# Variants of a nanobody against an ArsC family reductase

The target is a bacterial ArsC family reductase: MMTLYGIKNCDTVKAARQWLEQNTVEYRFHDLRSDGLTQELLLHWFEETDWKTLLNQRSTSWRQLDDGQKSDLSETKALHLMQAFPTLIKRPVLDTGSQIIIGFKAEDYQSRLS

The starting binder is a nanobody, numbered sequentially along its chain: QVQLVESGGGLVQAGGSLRLSCAASGFTGSILLMGWYRQAPGKQRELVAAIFNPRLINYADFVEGRFTISRGNAKNTVYLQMNSLSVEDTAVYYCATVLHLRRGVFEWYWGQGTQVTVSS

Folding the sequences together gives this model.
Amino acid sequence: MMTLYGIKNCDTVKAARQWLEQNTVEYRFHDLRSDGLTQELLLHWFEETDWKTLLNQRSTSWRQLDDGQKSDLSETKALHLMQAFPTLIKRPVLDTGSQIIIGFKAEDYQSRLS
Amino acid sequence: QVQLVESGGGLVQAGGSLRLSCAASGFTGSILLMGWYRQAPGKQRELVAAIFNPRLINYADFVEGRFTISRGNAKNTVYLQMNSLSVEDTAVYYCATVLHLRRGVFEWYWGQGTQVTVSS
Repeated sequence: MMTLYGIKNCDTVKAARQWLEQNTVEYRFHDLRSDGLTQELLLHWFEETDWKTLLNQRSTSWRQLDDGQKSDLSETKALHLMQAFPTLIKRPVLDTGSQIIIGFKAEDYQSRLS
Repeated sequence: QVQLVESGGGLVQAGGSLRLSCAASGFTGSILLMGWYRQAPGKQRELVAAIFNPRLINYADFVEGRFTISRGNAKNTVYLQMNSLSVEDTAVYYCATVLHLRRGVFEWYWGQGTQVTVSS
């Protein structure tokens, strides 16, 4: 069972869901705002990938950090910020059970899931 | 000795309003973020709202625009304005903060909580 994590109304999350459904991939959706976001989940993702890779540097949330806050960012600081402000996390995150896939590109899903 | 002191809880009728306050003291680091969590009987503690600055705020979906979080000018105080309260909002509300104690070291701190009871 695959789990797609994201924020319900995000365009890239909607695109990923449409692709999975059109390609008959069984998955469950986990909304980072309403279904919970634990430190344990984030630490699991940090083990699967670099926490810097998970940072959504295109987000409005990222732009609210000043240059000092961005340069003093550590794994532990990122953990707490992402847990409190999920929009700092790149979306979607697809957990296939064996790997995680960050963001959505149809080519990427096609090559990794077929 | 880090202390988070909540105030403003109490009994209110459905449709009413309350304003919660929390002040942090007894620390030498800096505050990264502040927030409000709640725990109803038999349920797990859940986020209500978190604030980094006025432009970076996270509200739980169940808030539905009814609550407003803000930080005081001194930045060691956090408020929660709660409007249009319903019975489902009955819970103990906890003030929370993440303190930056030293380079690379961040820790959560919690208040004792304040009871909010909404009667029908």

Every structure and every change in binding described here is computed, and none has been measured.

Round 1. Assuming the binder acquires G104Y, the complex is predicted to be about as stable as before. Gly104, in the binder's CDR3 loop, only grazes the target's Thr76, and tyrosine does no more. The added ring seems to find little surface to bury. The starting design remains the parent, the best design so far and the base for the next edit.

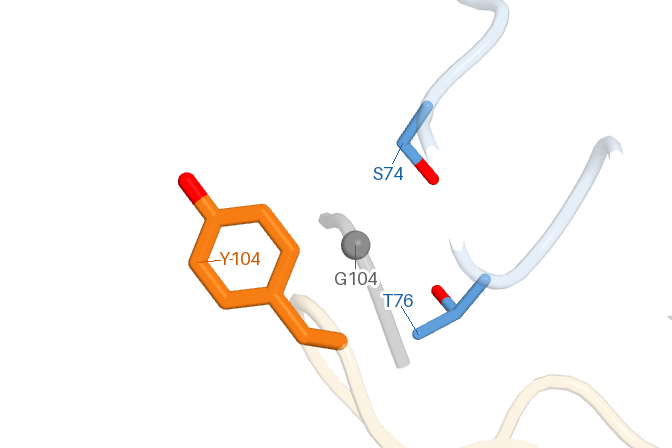
G104Y is shown near the target's Ser74 and Thr76, with the old residue in gray, the new one in orange and target residues in blue. Only one of the repeated predictions is pictured each time, with dashes for its possible hydrogen bonds; the discussion ignores those that don't recur across predictions.

Round 2. If N58V is made, predicted binding is far poorer. In the parent's CDR2, Asn58 hydrogen-bonds to the target's Arg33 and to the backbone of Ala84 while resting against Phe85. Valine has no polar side-chain group to make these bonds, which probably explains the loss, although the variant cannot be placed reliably on the target. Asn58 stays.

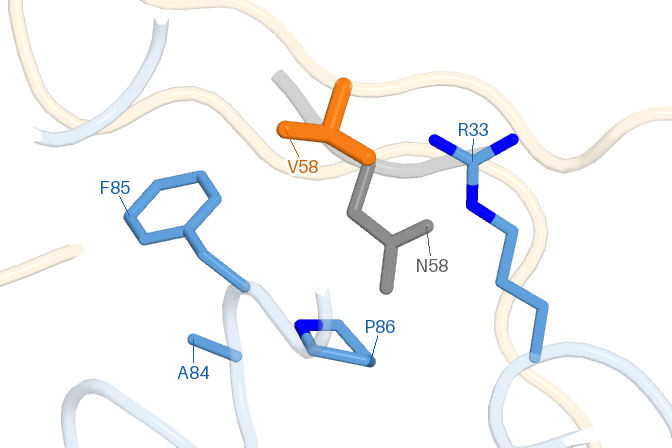
N58V is shown with the target's Arg33, Ala84, Phe85 and Pro86.

Round 3. With F106Y applied, binding is predicted to be enhanced. Phe106 of CDR3 lies against the target's Thr76, Lys77 and His80, and tyrosine keeps the same partners. A hydroxyl may suit these polar surroundings, but no new hydrogen bond appears, so the contacts leave the gain unexplained. The variant becomes the parent.

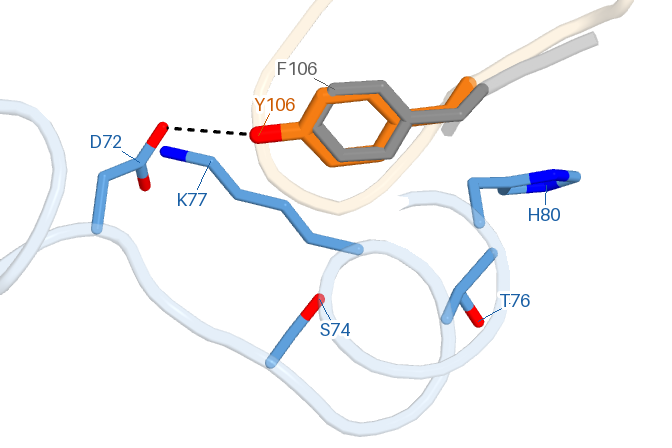
F106Y is shown among the target's Asp72, Ser74, Thr76, Lys77 and His80.

Round 4. Under N53Y, computed affinity goes down sharply. Asn53 of CDR2 forms a hydrogen bond with the backbone of the target's Gln64, and with tyrosine in its place no dependable bound arrangement emerges. A bond to the main chain demands a close, well-aimed approach, which a short amide can presumably manage where a bulky ring cannot. The edit is dropped.

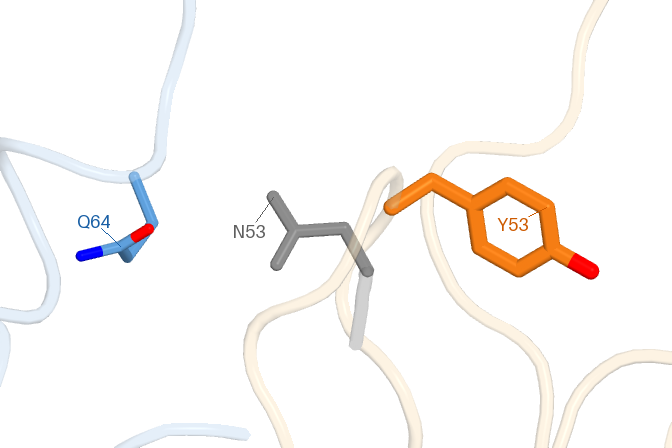
N53Y is shown beside the target's Gln64, with the variant laid onto the parent's pose.

Round 5. The edit under evaluation is F52A, and the result is predicted to be a far tighter binder than the parent. Phe52 of CDR2 touches the target's Leu65, Gln69, Leu81 and Phe85. Alanine retains only the packing against Phe85, but its backbone now hydrogen-bonds to Gln69, as does the binder's Asn53. The binder's Leu56 shifts from the target's Gln64 to Leu65, and the binder's Tyr106 gives up contact with the target's Thr76 while gaining a hydrogen bond to Lys77. The likely reading is that the ring, for all its contacts, holds the loop away from its polar partners, and that a methyl group lets it settle. F52A is carried forward with F106Y.

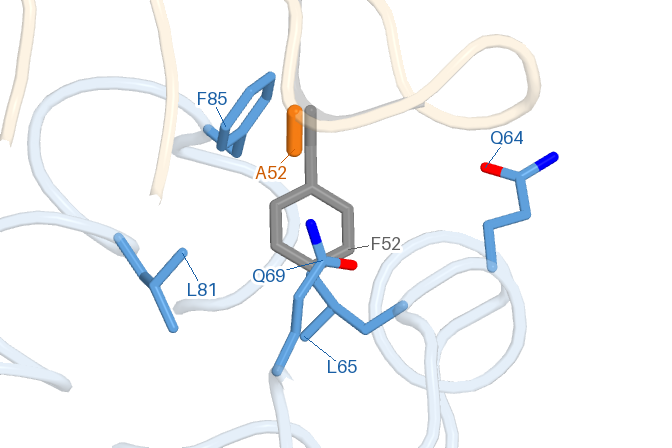
F52A is shown with the target's Gln64, Leu65, Gln69, Leu81 and Phe85.

Round 6. Assuming the binder acquires N53R, the modelled complex is much less stable. The parent's Asn53 now bonds to the target's Gln69 as well as to the Gln64 backbone, whereas the arginine variant has no trustworthy placement. Arginine and tyrosine can both donate hydrogen bonds, so their shared outcome suggests that this site needs the short reach and geometry of asparagine as well as its polarity. Asn53 is kept.

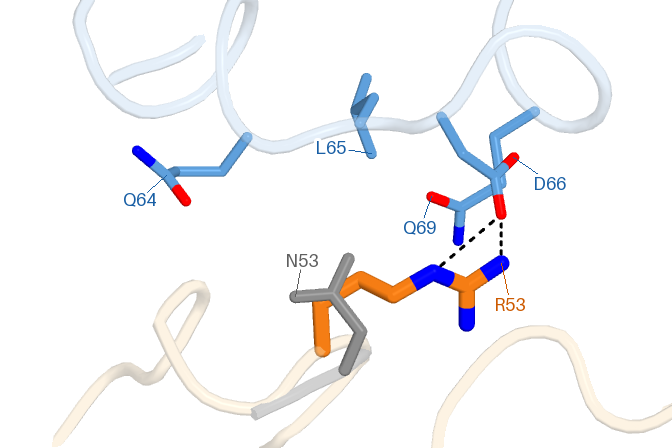
N53R is shown with the target's Gln64, Leu65, Asp66 and Gln69.

Round 7. If Y106L is made, binding is expected to be poorer. The binder's Tyr106 lies along the target's Lys77 and hydrogen-bonds to it, while its backbone bonds to His80. Leucine preserves the backbone bond and touches Thr76 and Lys77, but the hydrogen bond to the lysine is gone. The cost may come from that bond, from the loss of a flat aromatic face, or from both. The parent keeps tyrosine.

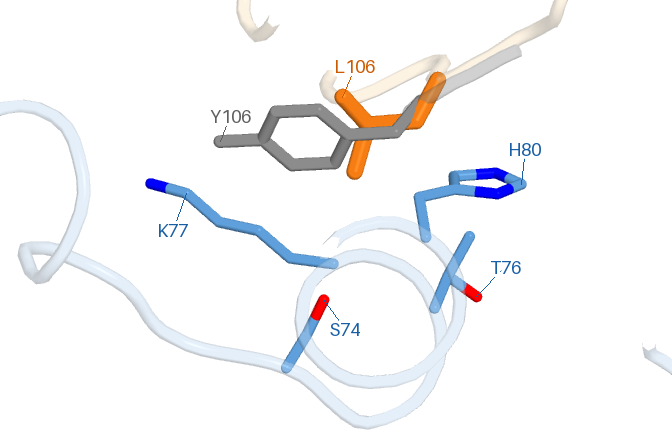
Y106L is shown with the target's Ser74, Thr76, Lys77 and His80.

Round 8. With L32M applied, predicted binding is reduced. Leu32 of CDR1 fits among the target's Gln69, Lys77 and Leu81. Methionine maintains the contacts with Lys77 and Leu81 but loses Gln69, and the binder's adjacent Leu33 parts from the target's Phe85. Both side chains are hydrophobic and similar in size, so the difference probably lies in shape, a flexible unbranched chain filling the space less well. The edit is set aside.

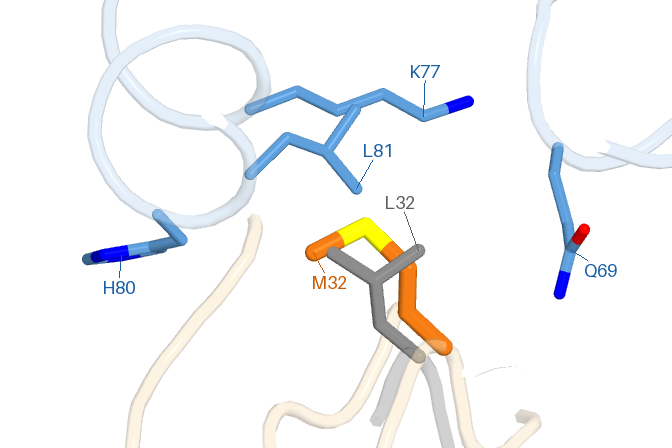
L32M is shown with the target's Gln69, Lys77, His80 and Leu81.

Round 9. Under L32I, modelled affinity falls steeply. Isoleucine makes a backbone hydrogen bond to the target's Gln69 but loses leucine's packing against Gln69, Lys77 and Leu81. Elsewhere, the binder's Tyr106 gains a bond to the target's Asp72 and loses its backbone bond to His80. Leucine and isoleucine are isomers, which again points to shape: a branch next to the main chain appears to fit this site badly. Leu32 stays.

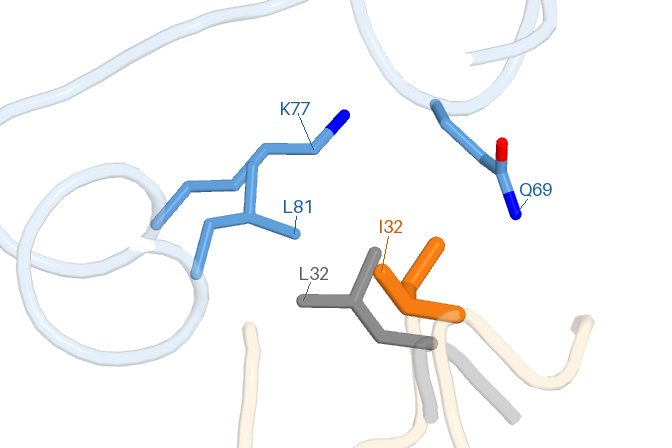
L32I is shown with the target's Gln69, Lys77 and Leu81.

Round 10. It is W108Q that is evaluated here, and the resulting binder is computed to be tighter than the parent. Trp108 of CDR3 leans on the target's His80 and hydrogen-bonds to it, whereas glutamine bonds to the target's Gln39. In addition, the backbone of the binder's Gly104 gains hydrogen bonds to the target's Ser74 and Thr76, and the binder's Leu33 reaches the target's Leu81. As with F52A, removing a large ring may let the surrounding loops seat more closely. W108Q joins F52A and F106Y in the parent.

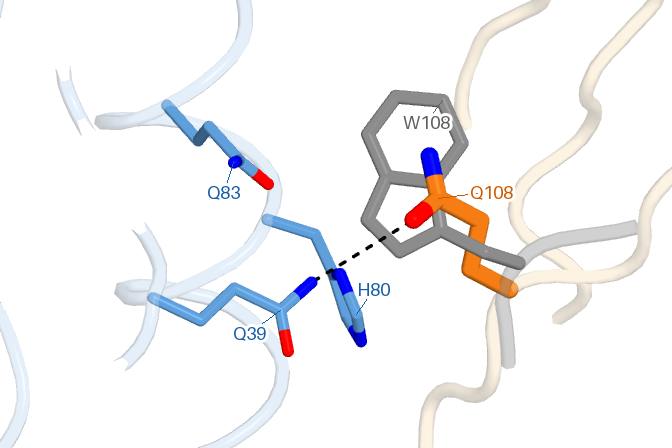
W108Q is shown with the target's Gln39, His80 and Gln83.

Round 11. Assuming the binder acquires E107Q, the predicted stability of the complex is essentially unchanged. Glu107 of CDR3 has only a glancing contact with the target's His80, and the same holds for glutamine. The edit removes a charge while preserving shape, so that charge seems to matter little to recognition. The parent is retained.

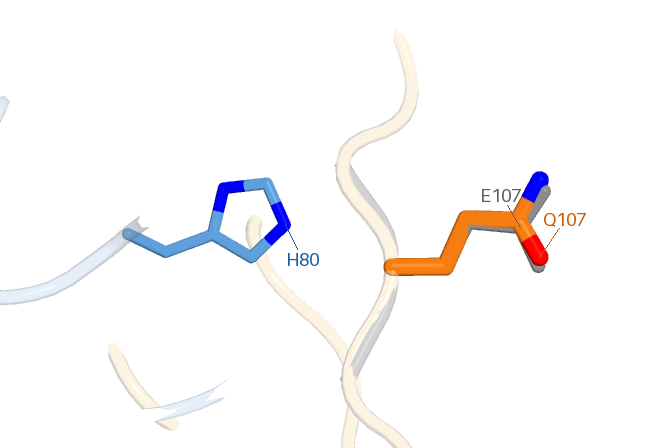
E107Q is shown beside the target's His80.

Round 12. If Y106F is made, binding is expected to be comparable. In the present parent, Tyr106 hydrogen-bonds to the target's Asp72 and Lys77, rests against those residues and Thr76, and bonds through its backbone to Thr76 and His80. Phenylalanine gives up the side-chain bonds but keeps the backbone bonds and the packing with Thr76 and Lys77, while the binder's His100 comes to lie against the target's Asp72. The hydroxyl favored in round 3 thus appears dispensable once F52A and W108Q are present. Set beside the leucine result, obtained on an earlier parent, this suggests that the ring is the more consistent asset. Tyr106 is kept.

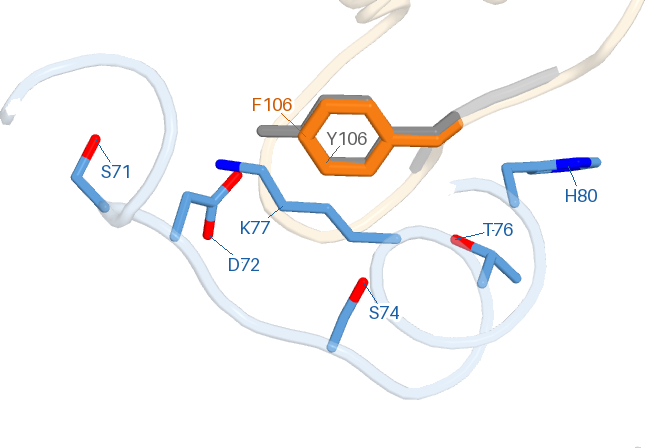
Y106F is shown with the target's Ser71, Asp72, Ser74, Thr76, Lys77 and His80.

Round 13. With H100Y applied, modelled binding is maintained. His100 of CDR3 hydrogen-bonds to the target's Asp72, which tyrosine merely brushes, and the binder's Tyr106 also loses its packing against the target's Thr76. These losses carry no evident cost, perhaps because water can satisfy an aspartate in a surface loop about as well as histidine does. The edit is not adopted.

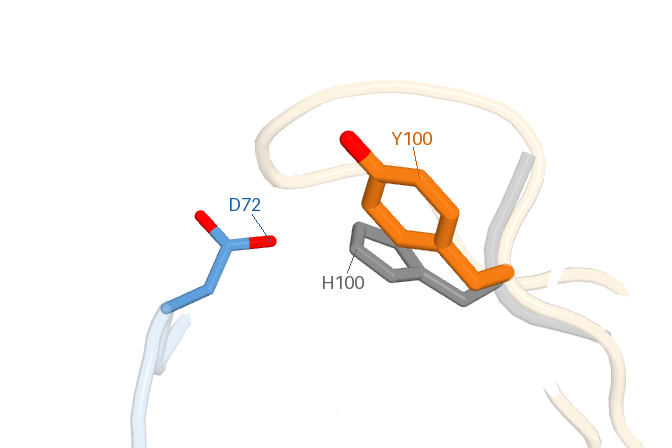
H100Y is shown beside the target's Asp72.

Round 14. Under R102L, predicted affinity holds steady. Arg102 of CDR3 scarcely reaches the target's Asp72, and leucine is similarly peripheral. Despite their opposite charges, the arginine and aspartate form no salt bridge in the parent, so there is presumably little to lose. The parent stands.

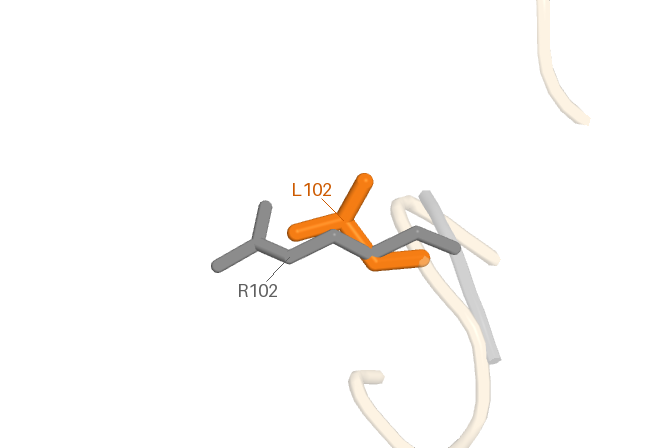
R102L is shown alone, with no target residue near enough to be drawn.

Round 15. The edit being evaluated is V105Y, and the variant is predicted to bind about as tightly as the parent. Val105 of CDR3 lies just within reach of the target's Thr76, and the longer tyrosine makes fuller contact with it. Covering a little more of a small polar residue apparently earns nothing appreciable. Val105 remains.

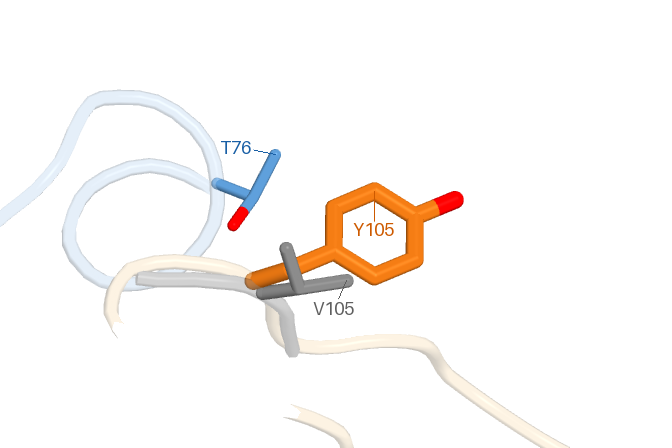
V105Y is shown beside the target's Thr76.

Round 16. Assuming the binder acquires L56M, the computed complex is about as stable as before. Leu56 of CDR2 sits against the target's Ser61, Leu65 and Phe85, and methionine keeps these partners while extending to Gln64 and Leu88. The wider contact may be offset by the cost of ordering a more flexible chain. The same exchange is unfavorable at binder position 32, so whether a substitution is conservative depends on its site. The parent keeps Leu56.

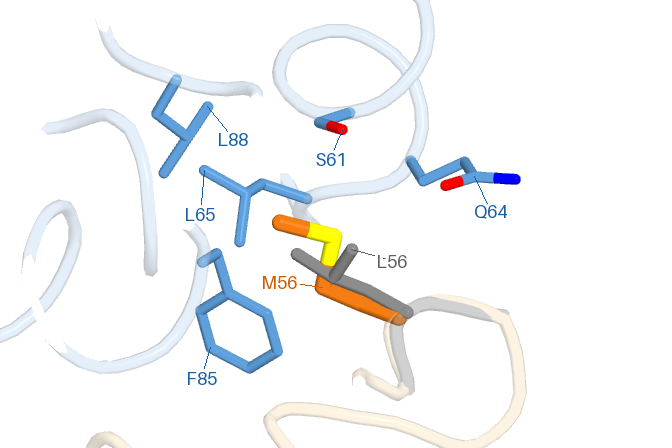
L56M is shown with the target's Ser61, Gln64, Leu65, Phe85 and Leu88.

Round 17. If Y106R is made, binding is predicted to be far poorer. The bonds and packing that join the binder's Tyr106 to the target's Asp72, Thr76, Lys77 and His80 give way to a faint contact with Thr76. The loss spreads along CDR3, where His100 no longer bonds to the target's Asp72 and the Gly104 backbone releases the target's Asp72 and Ser74. Arginine lacks the aromatic ring and would bring a positive charge near the target's Lys77, and either feature could unseat the loop. The edit is dropped.

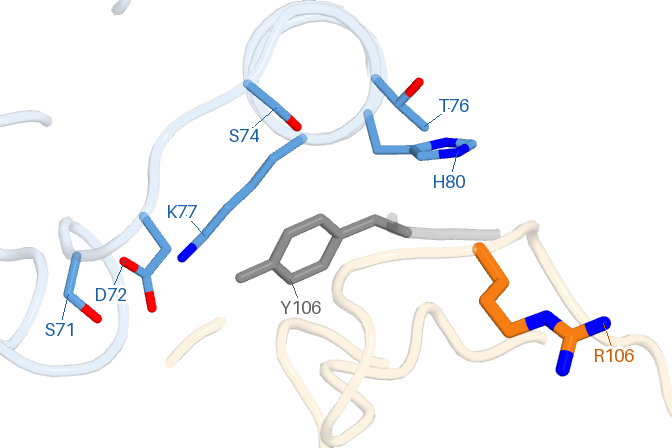
Y106R is shown with the target's Ser71, Asp72, Ser74, Thr76, Lys77 and His80.

Round 18. With L33V applied, binding is expected to be maintained. Leu33 of CDR1 covers a hydrophobic patch formed by the target's Leu81, Ala84 and Phe85, of which the shorter valine reaches only Phe85. That contact may be enough, though the contacts do not show why the others can be spared. The parent is unchanged.

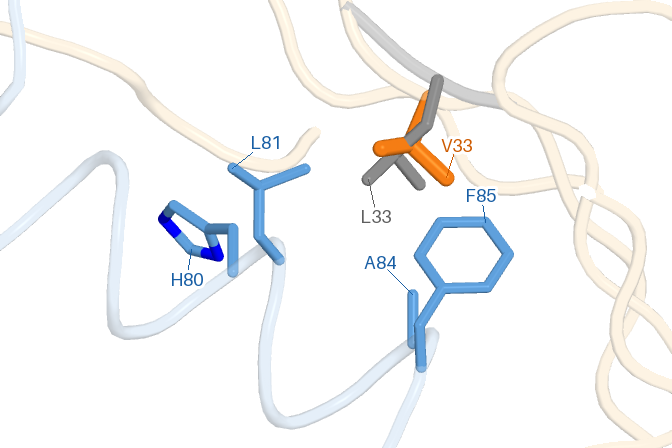
L33V is shown with the target's His80, Leu81, Ala84 and Phe85.

Round 19. Under A50S, computed affinity stays about level. Ala50 of CDR2 touches the target's Phe85. Serine does too, and it also contacts the target's Ala84 and hydrogen-bonds to its backbone. A hydroxyl must shed water to enter an interface, and the new bond probably just repays that cost. Ala50 is kept.

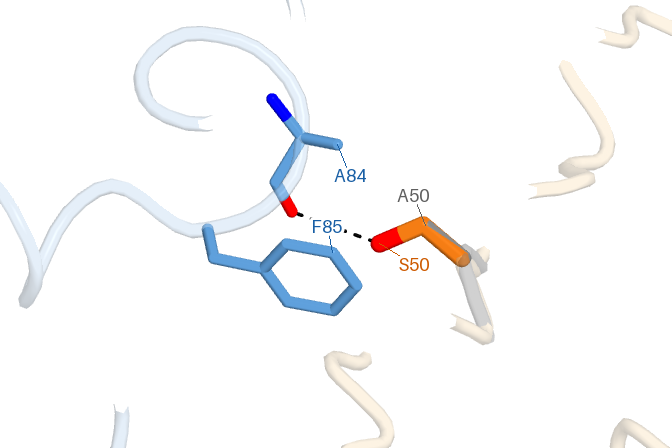
A50S is shown with the target's Ala84 and Phe85.

The best design overall is the parent established in round 10. It carries F52A, F106Y and W108Q, and it is predicted to bind far better than the starting design.

Its sequence is: QVQLVESGGGLVQAGGSLRLSCAASGFTGSILLMGWYRQAPGKQRELVAAIANPRLINYADFVEGRFTISRGNAKNTVYLQMNSLSVEDTAVYYCATVLHLRRGVYEQYWGQGTQVTVSS

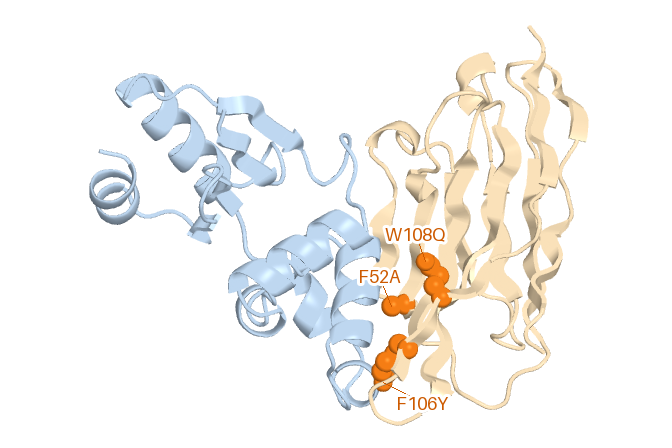
The whole final complex is shown with the target in pale blue, the binder in pale orange and the side chains changed by F52A, F106Y and W108Q as orange spheres.

The predictions favor a binder that covers the target's hydrophobic surface at Leu65, Leu81, Ala84 and Phe85 with small and medium aliphatic side chains from CDR1 and CDR2. Binder position 32 is exacting and prefers leucine to methionine and, by a wide margin, to isoleucine. Position 52 does far better with alanine than with phenylalanine, apparently because its backbone can then bond to the target's Gln69. Other binder positions on this surface are more tolerant: 33 accepts leucine or valine, 50 alanine or serine, and 56 leucine or methionine.

Around this surface, the predictions favor amides that can form well-placed hydrogen bonds. The binder's Asn53 engages the target's Gln64 backbone and Gln69, its Asn58 engages the target's Arg33 and Ala84 backbone, and its Gln108 reaches the target's Gln39. CDR3 does best with an aromatic ring at position 106, lying against the target's Thr76 and Lys77 while the loop's backbone bonds to the target between Asp72 and His80. Tyrosine and phenylalanine serve about equally there in the final setting, and the edits tried at binder positions 100, 102, 104, 105 and 107 make little difference.

The changes to avoid, on these predictions, are large side chains in place of the binder's Asn53, valine in place of Asn58, a reshaped side chain at 32, leucine or especially arginine at 106, and a return to the bulky rings at 52 and 108. Added contact alone brings little predicted benefit against this target, which appears to favor side chains that let the binder's loops settle onto their hydrogen-bonding partners.